# Edits to a minibinder against phage recombination protein Bet

The target was the phage recombination protein Bet from Clostridia, possibly a single domain of it.

Target sequence: MALKTITVKEVLLIAAAELGLYDTVRSYIEEQNETGKEETEALLRCFNLVENEVALDYLPLYAEEVVETDTGSVYYSQLSRSAVRVVKVTDEWDNDAPFRLFPEYIKTQGGRLKIRYAYAPEKKGIADESDYLTQVSPRLFAYGVAAEYCLALGIFEDAAVWDKKYKDAITATYRAKPVRVIQSRRWV

Starting binder sequence: MEEVIELARRLAEAGGRVSERMRNFAELVLRAYEEGDEEALRTYARLLRKYVSRENYPELYRFVFQ

A model of the two together, with the target as the first chain:
Amino acid sequence: MALKTITVKEVLLIAAAELGLYDTVRSYIEEQNETGKEETEALLRCFNLVENEVALDYLPLYAEEVVETDTGSVYYSQLSRSAVRVVKVTDEWDNDAPFRLFPEYIKTQGGRLKIRYAYAPEKKGIADESDYLTQVSPRLFAYGVAAEYCLALGIFEDAAVWDKKYKDAITATYRAKPVRVIQSRRWV
Amino acid sequence: MEEVIELARRLAEAGGRVSERMRNFAELVLRAYEEGDEEALRTYARLLRKYVSRENYPELYRFVFQ
């Protein structure tokens, strides 16, 4: 089975259904009916808050990136994504390189290095895909979106109900065994 | 947790310096604490932190949690 990303559209529609807004949000997304614009854009803002929270606090997203440095200083601004935690630095022979973290840069050795790091996802629009694969439930994000939406409206008891479901879904995801996919090493 | 309870106390006592909605939310946190409802307290405390951090009251949040 091929792995797929979660679409932002799918999450918003699930959240809208849970909030009693399904027809309004669907007609905006699929039929360009401007009546639902305000609600849909609010849900989109909530999605972006939730995706960022999940990436920072619960289910990290990882990237690997090759950089070159003469001085052994690798600035976080040099990385293509917003690094939140450096996991590993390796040299061009795949040996671990020691490193230390400073406020604006990684101090390591000179040369061509591969940096593995956890990152914060980019802001998404309605037509975009989440950085997460479908192995993470779209309902996890939908419950988080519903909680954020209710919180923003000051409906605190409803927000608490959705937040409980969101946290339970995160816990359920932690119980799933990590699946390591061994990449093919075929060359042409 | 102690820091969120202290935040809630300050917000509940802030009078007109904060919104009625914020004071009411702070009272929910304090009620859960006083009644020993640890599940409700955990949930409301987490949500109070988020609500404050959404730029409604950043100076008060920064003061209590820094």

All structures and binding outcomes described here were computed, and none was measured.

## The surface around target F156

The first candidate, Y44I, replaced a tyrosine in binder helix 3 that grazed target F156, E157 and A160. With Y44I introduced, binding was predicted to weaken relative to the starting design, which remained the incumbent. The variant could not be placed reliably on the target. The tyrosine may have mattered more than its light contacts suggested.

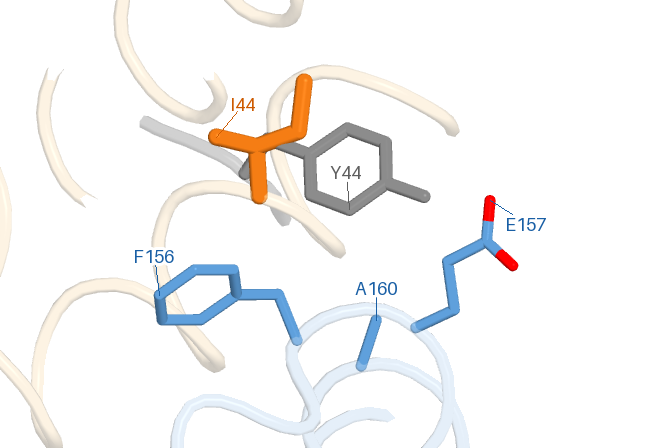
Y44I laid onto the earlier design's pose near target F156, E157 and A160, with the old side chain gray, the new one orange and target residues blue. These views use one predicted model apiece and draw its polar contacts as dashes; the text follows the consensus of the predictions, so the two can differ.

Y44S put a small polar residue at the same site beside target F156, E157 and A160. Under this variant, the modelled interaction was disfavoured, and the edit was dropped. Again no dependable binding mode emerged. Since neither a hydrophobic nor a polar replacement served, the ring's size or shape was possibly the useful feature.

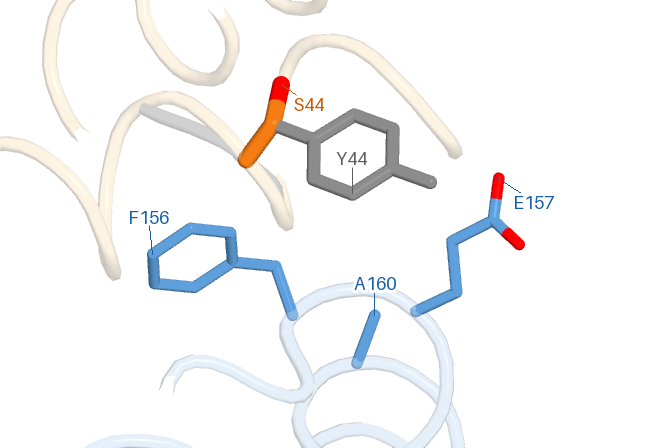
Y44S laid onto the earlier design's pose near target F156, E157 and A160.

L28F enlarged a leucine in binder helix 2 that lightly touched target F156. In predicted binding, the variant was impaired, and it was set aside. Its position on the target was uncertain, so crowding by the larger ring remained only a conjecture.

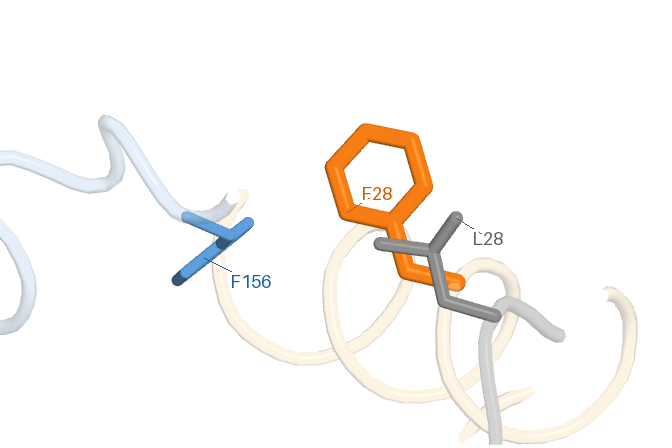
L28F beside target F156.

F25L, also in binder helix 2, replaced a phenylalanine lying against target L151 and F156. Introducing it raised the predicted affinity, and this candidate became the incumbent. L25 kept only the F156 contact, but binder R21 gained a hydrogen bond to the backbone of target L153, and binder E39 now packed against target K164. The smaller side chain may have let the helices settle more snugly.

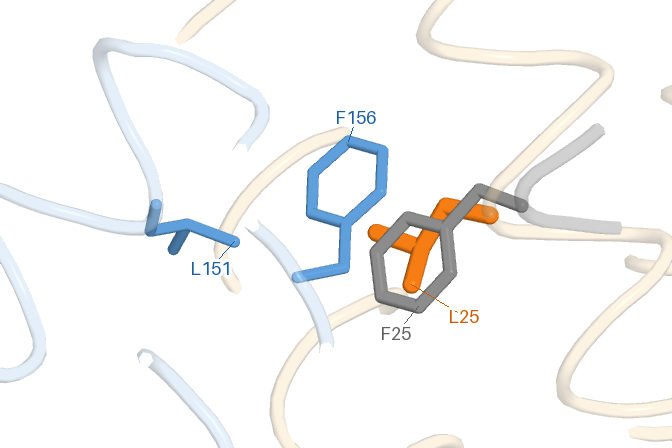
F25L with target L151 and F156.

The next candidate combined R21L and L25M. Binder R21 had hydrogen-bonded to the target L153 backbone and rested on L153, G154 and F156, while binder L25 met F156. The pair was predicted to underperform the incumbent by a wide margin and was discarded. No trustworthy complex was obtained. A leucine side chain cannot supply the arginine's hydrogen bond, and methionine is more flexible than leucine, but the two effects could not be separated.

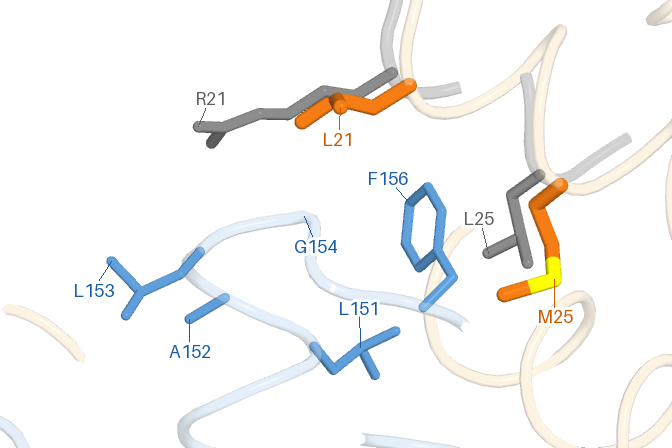
R21L and L25M with target L151, A152, L153, G154 and F156.

## The hydrophobic patch and its margins

L48F altered a residue in binder helix 3 that had no persistent contact with the target. With this edit, binding was expected to improve, and the candidate became the incumbent, carrying F25L and L48F. F48 also stayed clear of the target, so contacts did not explain the gain. Better packing within the binder was one possibility.

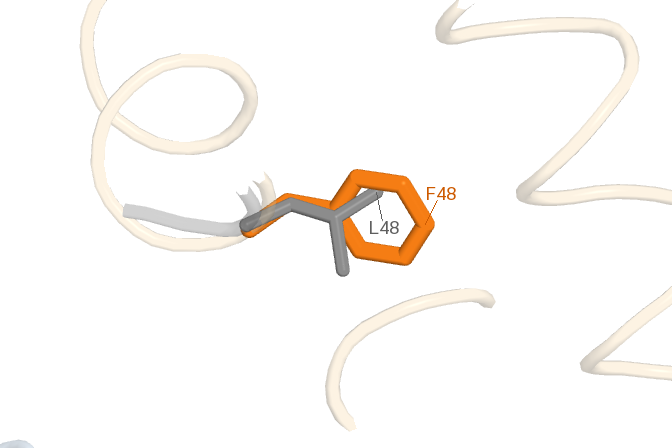
L48F, with no target residue close enough to be drawn.

Y51F removed the hydroxyl from a binder helix 3 tyrosine that sat against target L151 and F156. Under this variant, the computed interaction was disfavoured, and the tyrosine was retained. F51 touched the same residues, leaving the decline unexplained by contacts. The hydroxyl may have suited a partly solvent-exposed site.

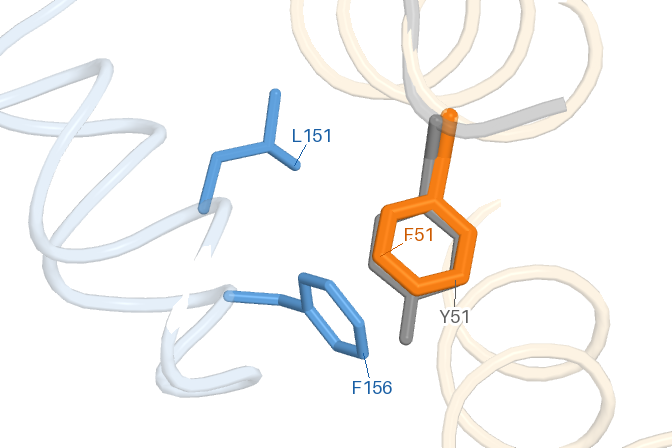
Y51F with target L151 and F156.

N24R lengthened a residue in binder helix 2 that had made no lasting target contact. Predicted binding was essentially unchanged, and the incumbent stood. R24 hydrogen-bonded to the backbone of target G154 and leaned on F156. The cost of ordering a long, flexible side chain may have cancelled the benefit of those contacts.

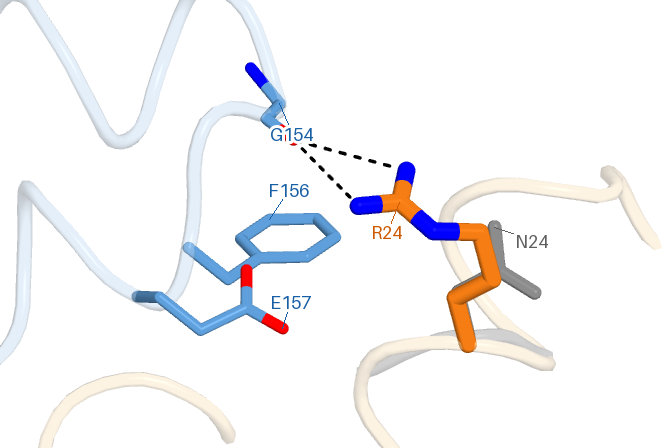
N24R with target G154, F156 and E157.

## The charged face around target E53 and E148

Y44V and R46K were made together in binder helix 3. Binder Y44 by then rested on target A160. Binder R46 formed salt bridges with target E53 and D163, hydrogen-bonded to Y58 and lay against the like-charged K167. Introducing the pair sharply lowered the predicted affinity, and neither edit was kept. The binding mode became unreliable. Lysine preserves the charge but lacks the broad guanidinium group that lets arginine engage several partners. However, earlier edits at position 44 had also fared poorly, so the loss could not be assigned to R46K.

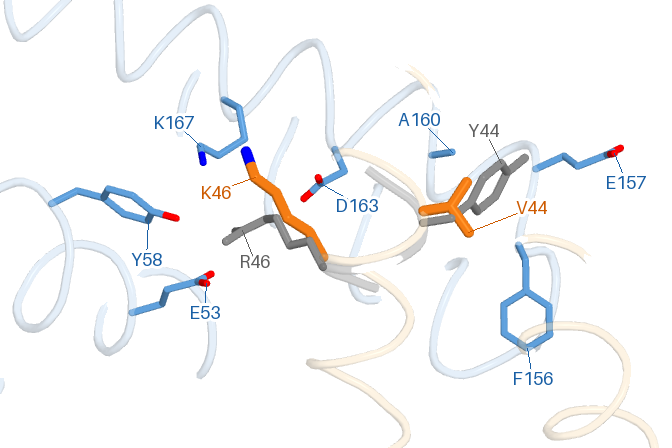
R46K and Y44V laid onto the earlier design's pose near target E53, Y58, F156, E157, A160, D163 and K167.

K50M replaced a binder helix 3 lysine that formed salt bridges with target E53 and E148 and packed against L151. In the predictions, this candidate fell far short of the incumbent and was rejected. It had no well-defined placement on the target. Methionine has a similar length but no charge, which probably left the glutamates without a shared partner.

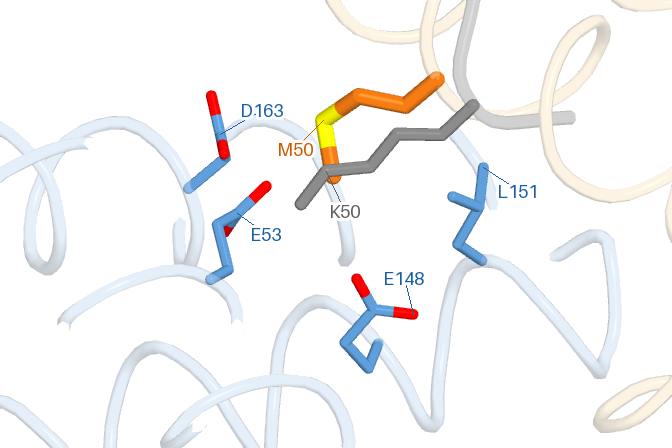
K50M with target E53, E148, L151 and D163.

## The edges of the interface

N24R returned alongside L28K in binder helix 2. Binder N24 had no regular target contact, whereas L28 now lay against target F156 and E157. With both edits introduced, binding was predicted to weaken, and the incumbent was kept. R24 again engaged the target G154 backbone and F156. K28 touched target E157 and formed a salt bridge with it, but left F156. Elsewhere, binder Y44 gained contact with target F156, and binder R54 with target L49. Because N24R alone had been neutral, L28K was the likelier cause, perhaps because an exposed salt bridge was a poor exchange for leucine's fit against F156.

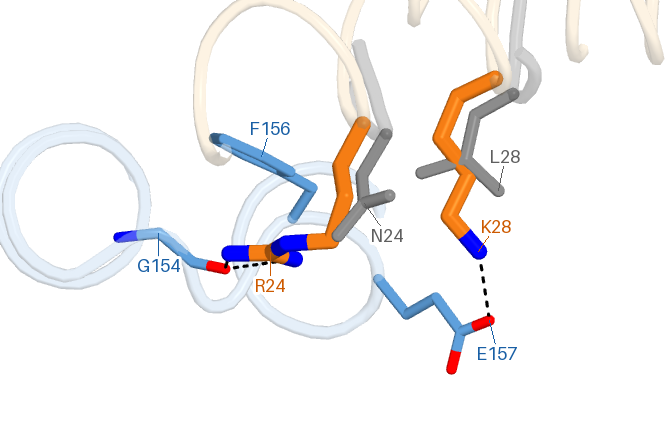
L28K and N24R with target G154, F156 and E157.

R54W replaced an arginine in binder helix 3 that formed a salt bridge with target E148. Under this variant, the modelled interaction was strongly disfavoured, and the edit was not adopted. W54 only brushed target L49 and E148, although binder R46 gained packing against target D163. The bulky, neutral ring apparently offered little in place of the charge pair.

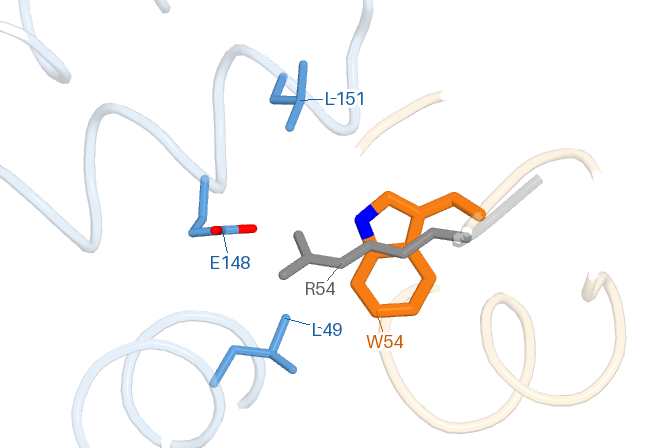
R54W with target L49, E148 and L151.

A40L in binder helix 3 was paired with R62K in helix 4, at positions with no sustained target contact. In predicted binding, the variant was improved, and it became the incumbent, with both edits joining F25L and L48F. Neither new residue made steady contact with the target. Binder T43 gained packing against target D163, while binder R46 stopped packing against target K167, though the like charges remained close. A small shift of helix 3 might have helped, but neither edit could be credited individually.

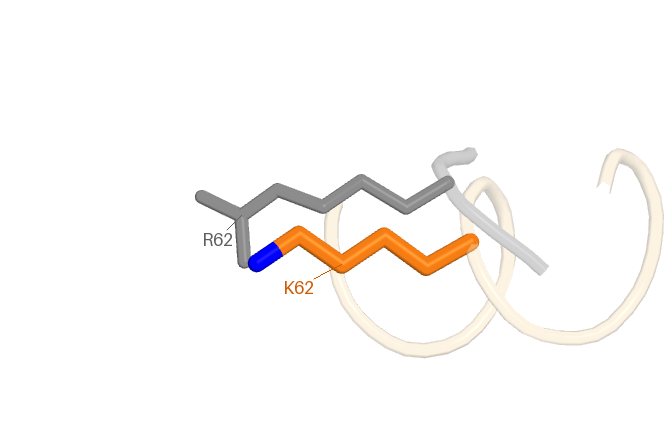
R62K, with no target residue close enough to be drawn.

## The target-facing side of helix 3

Y44L replaced the binder tyrosine resting on target A160. Introducing it lowered the predicted affinity, so Y44 stayed. L44 only skimmed A160. Isoleucine, serine, valine and leucine are all shorter than tyrosine and lack its ring, so reach or aromatic shape was plausibly what this position needed.

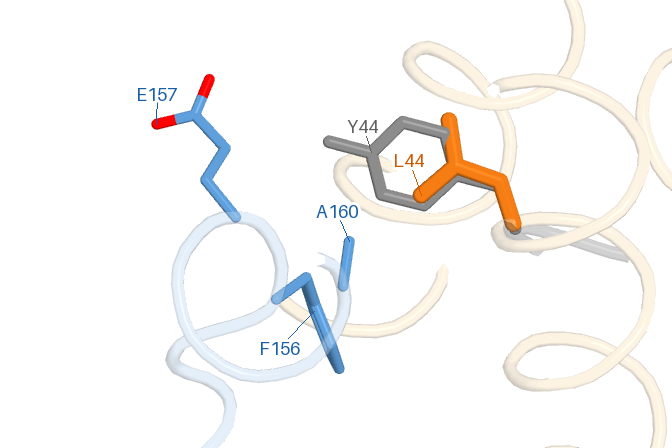
Y44L with target F156, E157 and A160.

K50R kept the positive charge of the binder lysine that bridged target E53 and E148 and touched L151. The candidate was computed to underperform the incumbent substantially and was not carried forward. R50 preserved the salt bridges but no longer packed against L151. Binder R46 lost its hydrogen bond to target Y58 and binder L28 lost contact with target E157, while binder Y44 gained contact with target F156. Taken with K50M, this suggested that the site needed both a positive charge and lysine's slender shape.

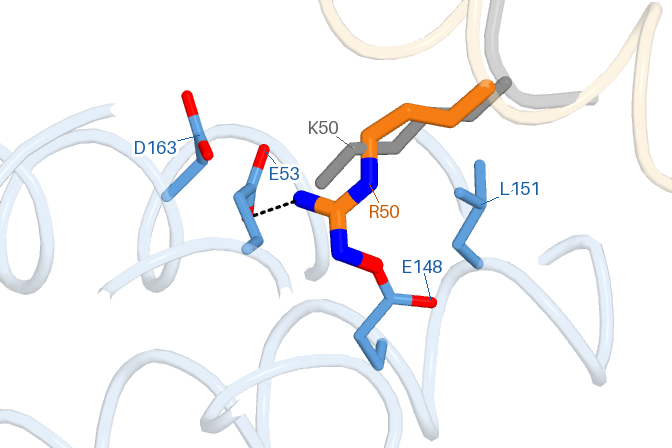
K50R with target E53, E148, L151 and D163.

R54Y replaced the binder arginine paired with target E148. With this edit, binding was expected to weaken, and the incumbent remained. Y54 hydrogen-bonded to E148 and packed against target L49. Binder R21 gained a hydrogen bond to the target A152 backbone and binder R46 regained packing against target K167, but binder L28 and T43 lost their contacts with target E157 and D163, respectively. The decline was smaller than with tryptophan, perhaps because a hydrogen bond partly replaced the salt bridge.

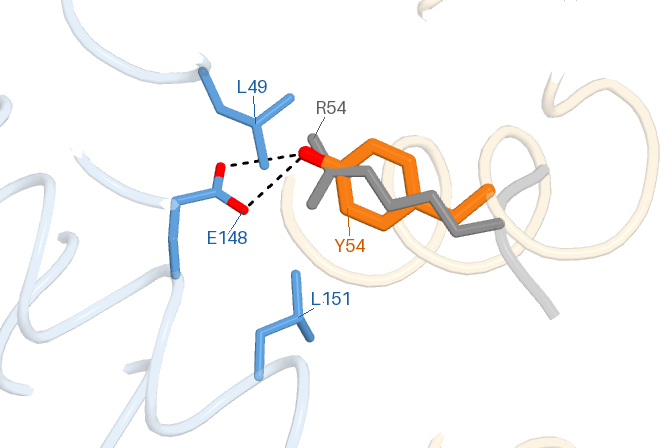
R54Y with target L49, E148 and L151.

## What the target favours

The best design carried F25L, A40L, L48F and R62K. It was predicted to bind far better than the starting design, and its interface was modelled with confidence.

Final binder sequence: MEEVIELARRLAEAGGRVSERMRNLAELVLRAYEEGDEELLRTYARLFRKYVSRENYPELYKFVFQ

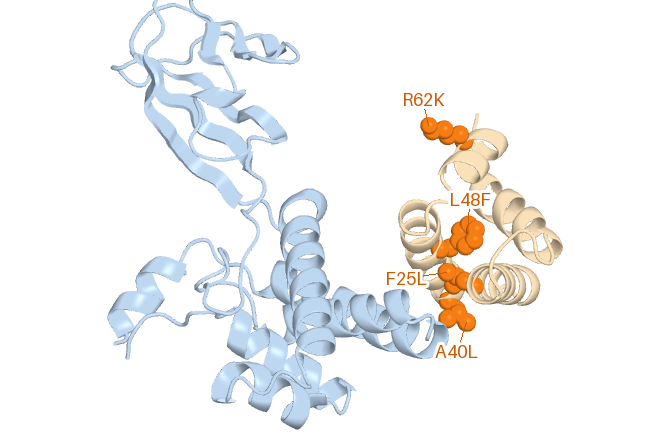
The final complex, with the target pale blue, the binder pale orange and the side chains that differ from the start shown as orange spheres.

The predictions favoured a close hydrophobic fit over target L151, F156, A159 and A160. On the binder, this meant leucine at 25 and 28 and tyrosine at 44 and 51, together with L47, which was never varied. Binder R21 capped this patch through a hydrogen bond to the target backbone, although it was changed only in combination.

Beside the patch, target E53, E148 and D163 called for positive partners, with lysine specifically at binder position 50 and arginine at 54. Binder R46 served E53, Y58 and D163, though it too was never edited alone. Binder E39 paired with target K164 and T43 lay against target A160 and D163, and both were untested.

The predictions argued against removing the charge at binder position 50 or 54, shortening Y44, enlarging L28 or making it charged, and assuming that conservative swaps such as K50R or Y51F were harmless. Added contacts did not guarantee a gain. They instead favoured preserving the charged anchors while refining the fit, through a smaller side chain at 25 and edits at positions that made no steady contact with the target.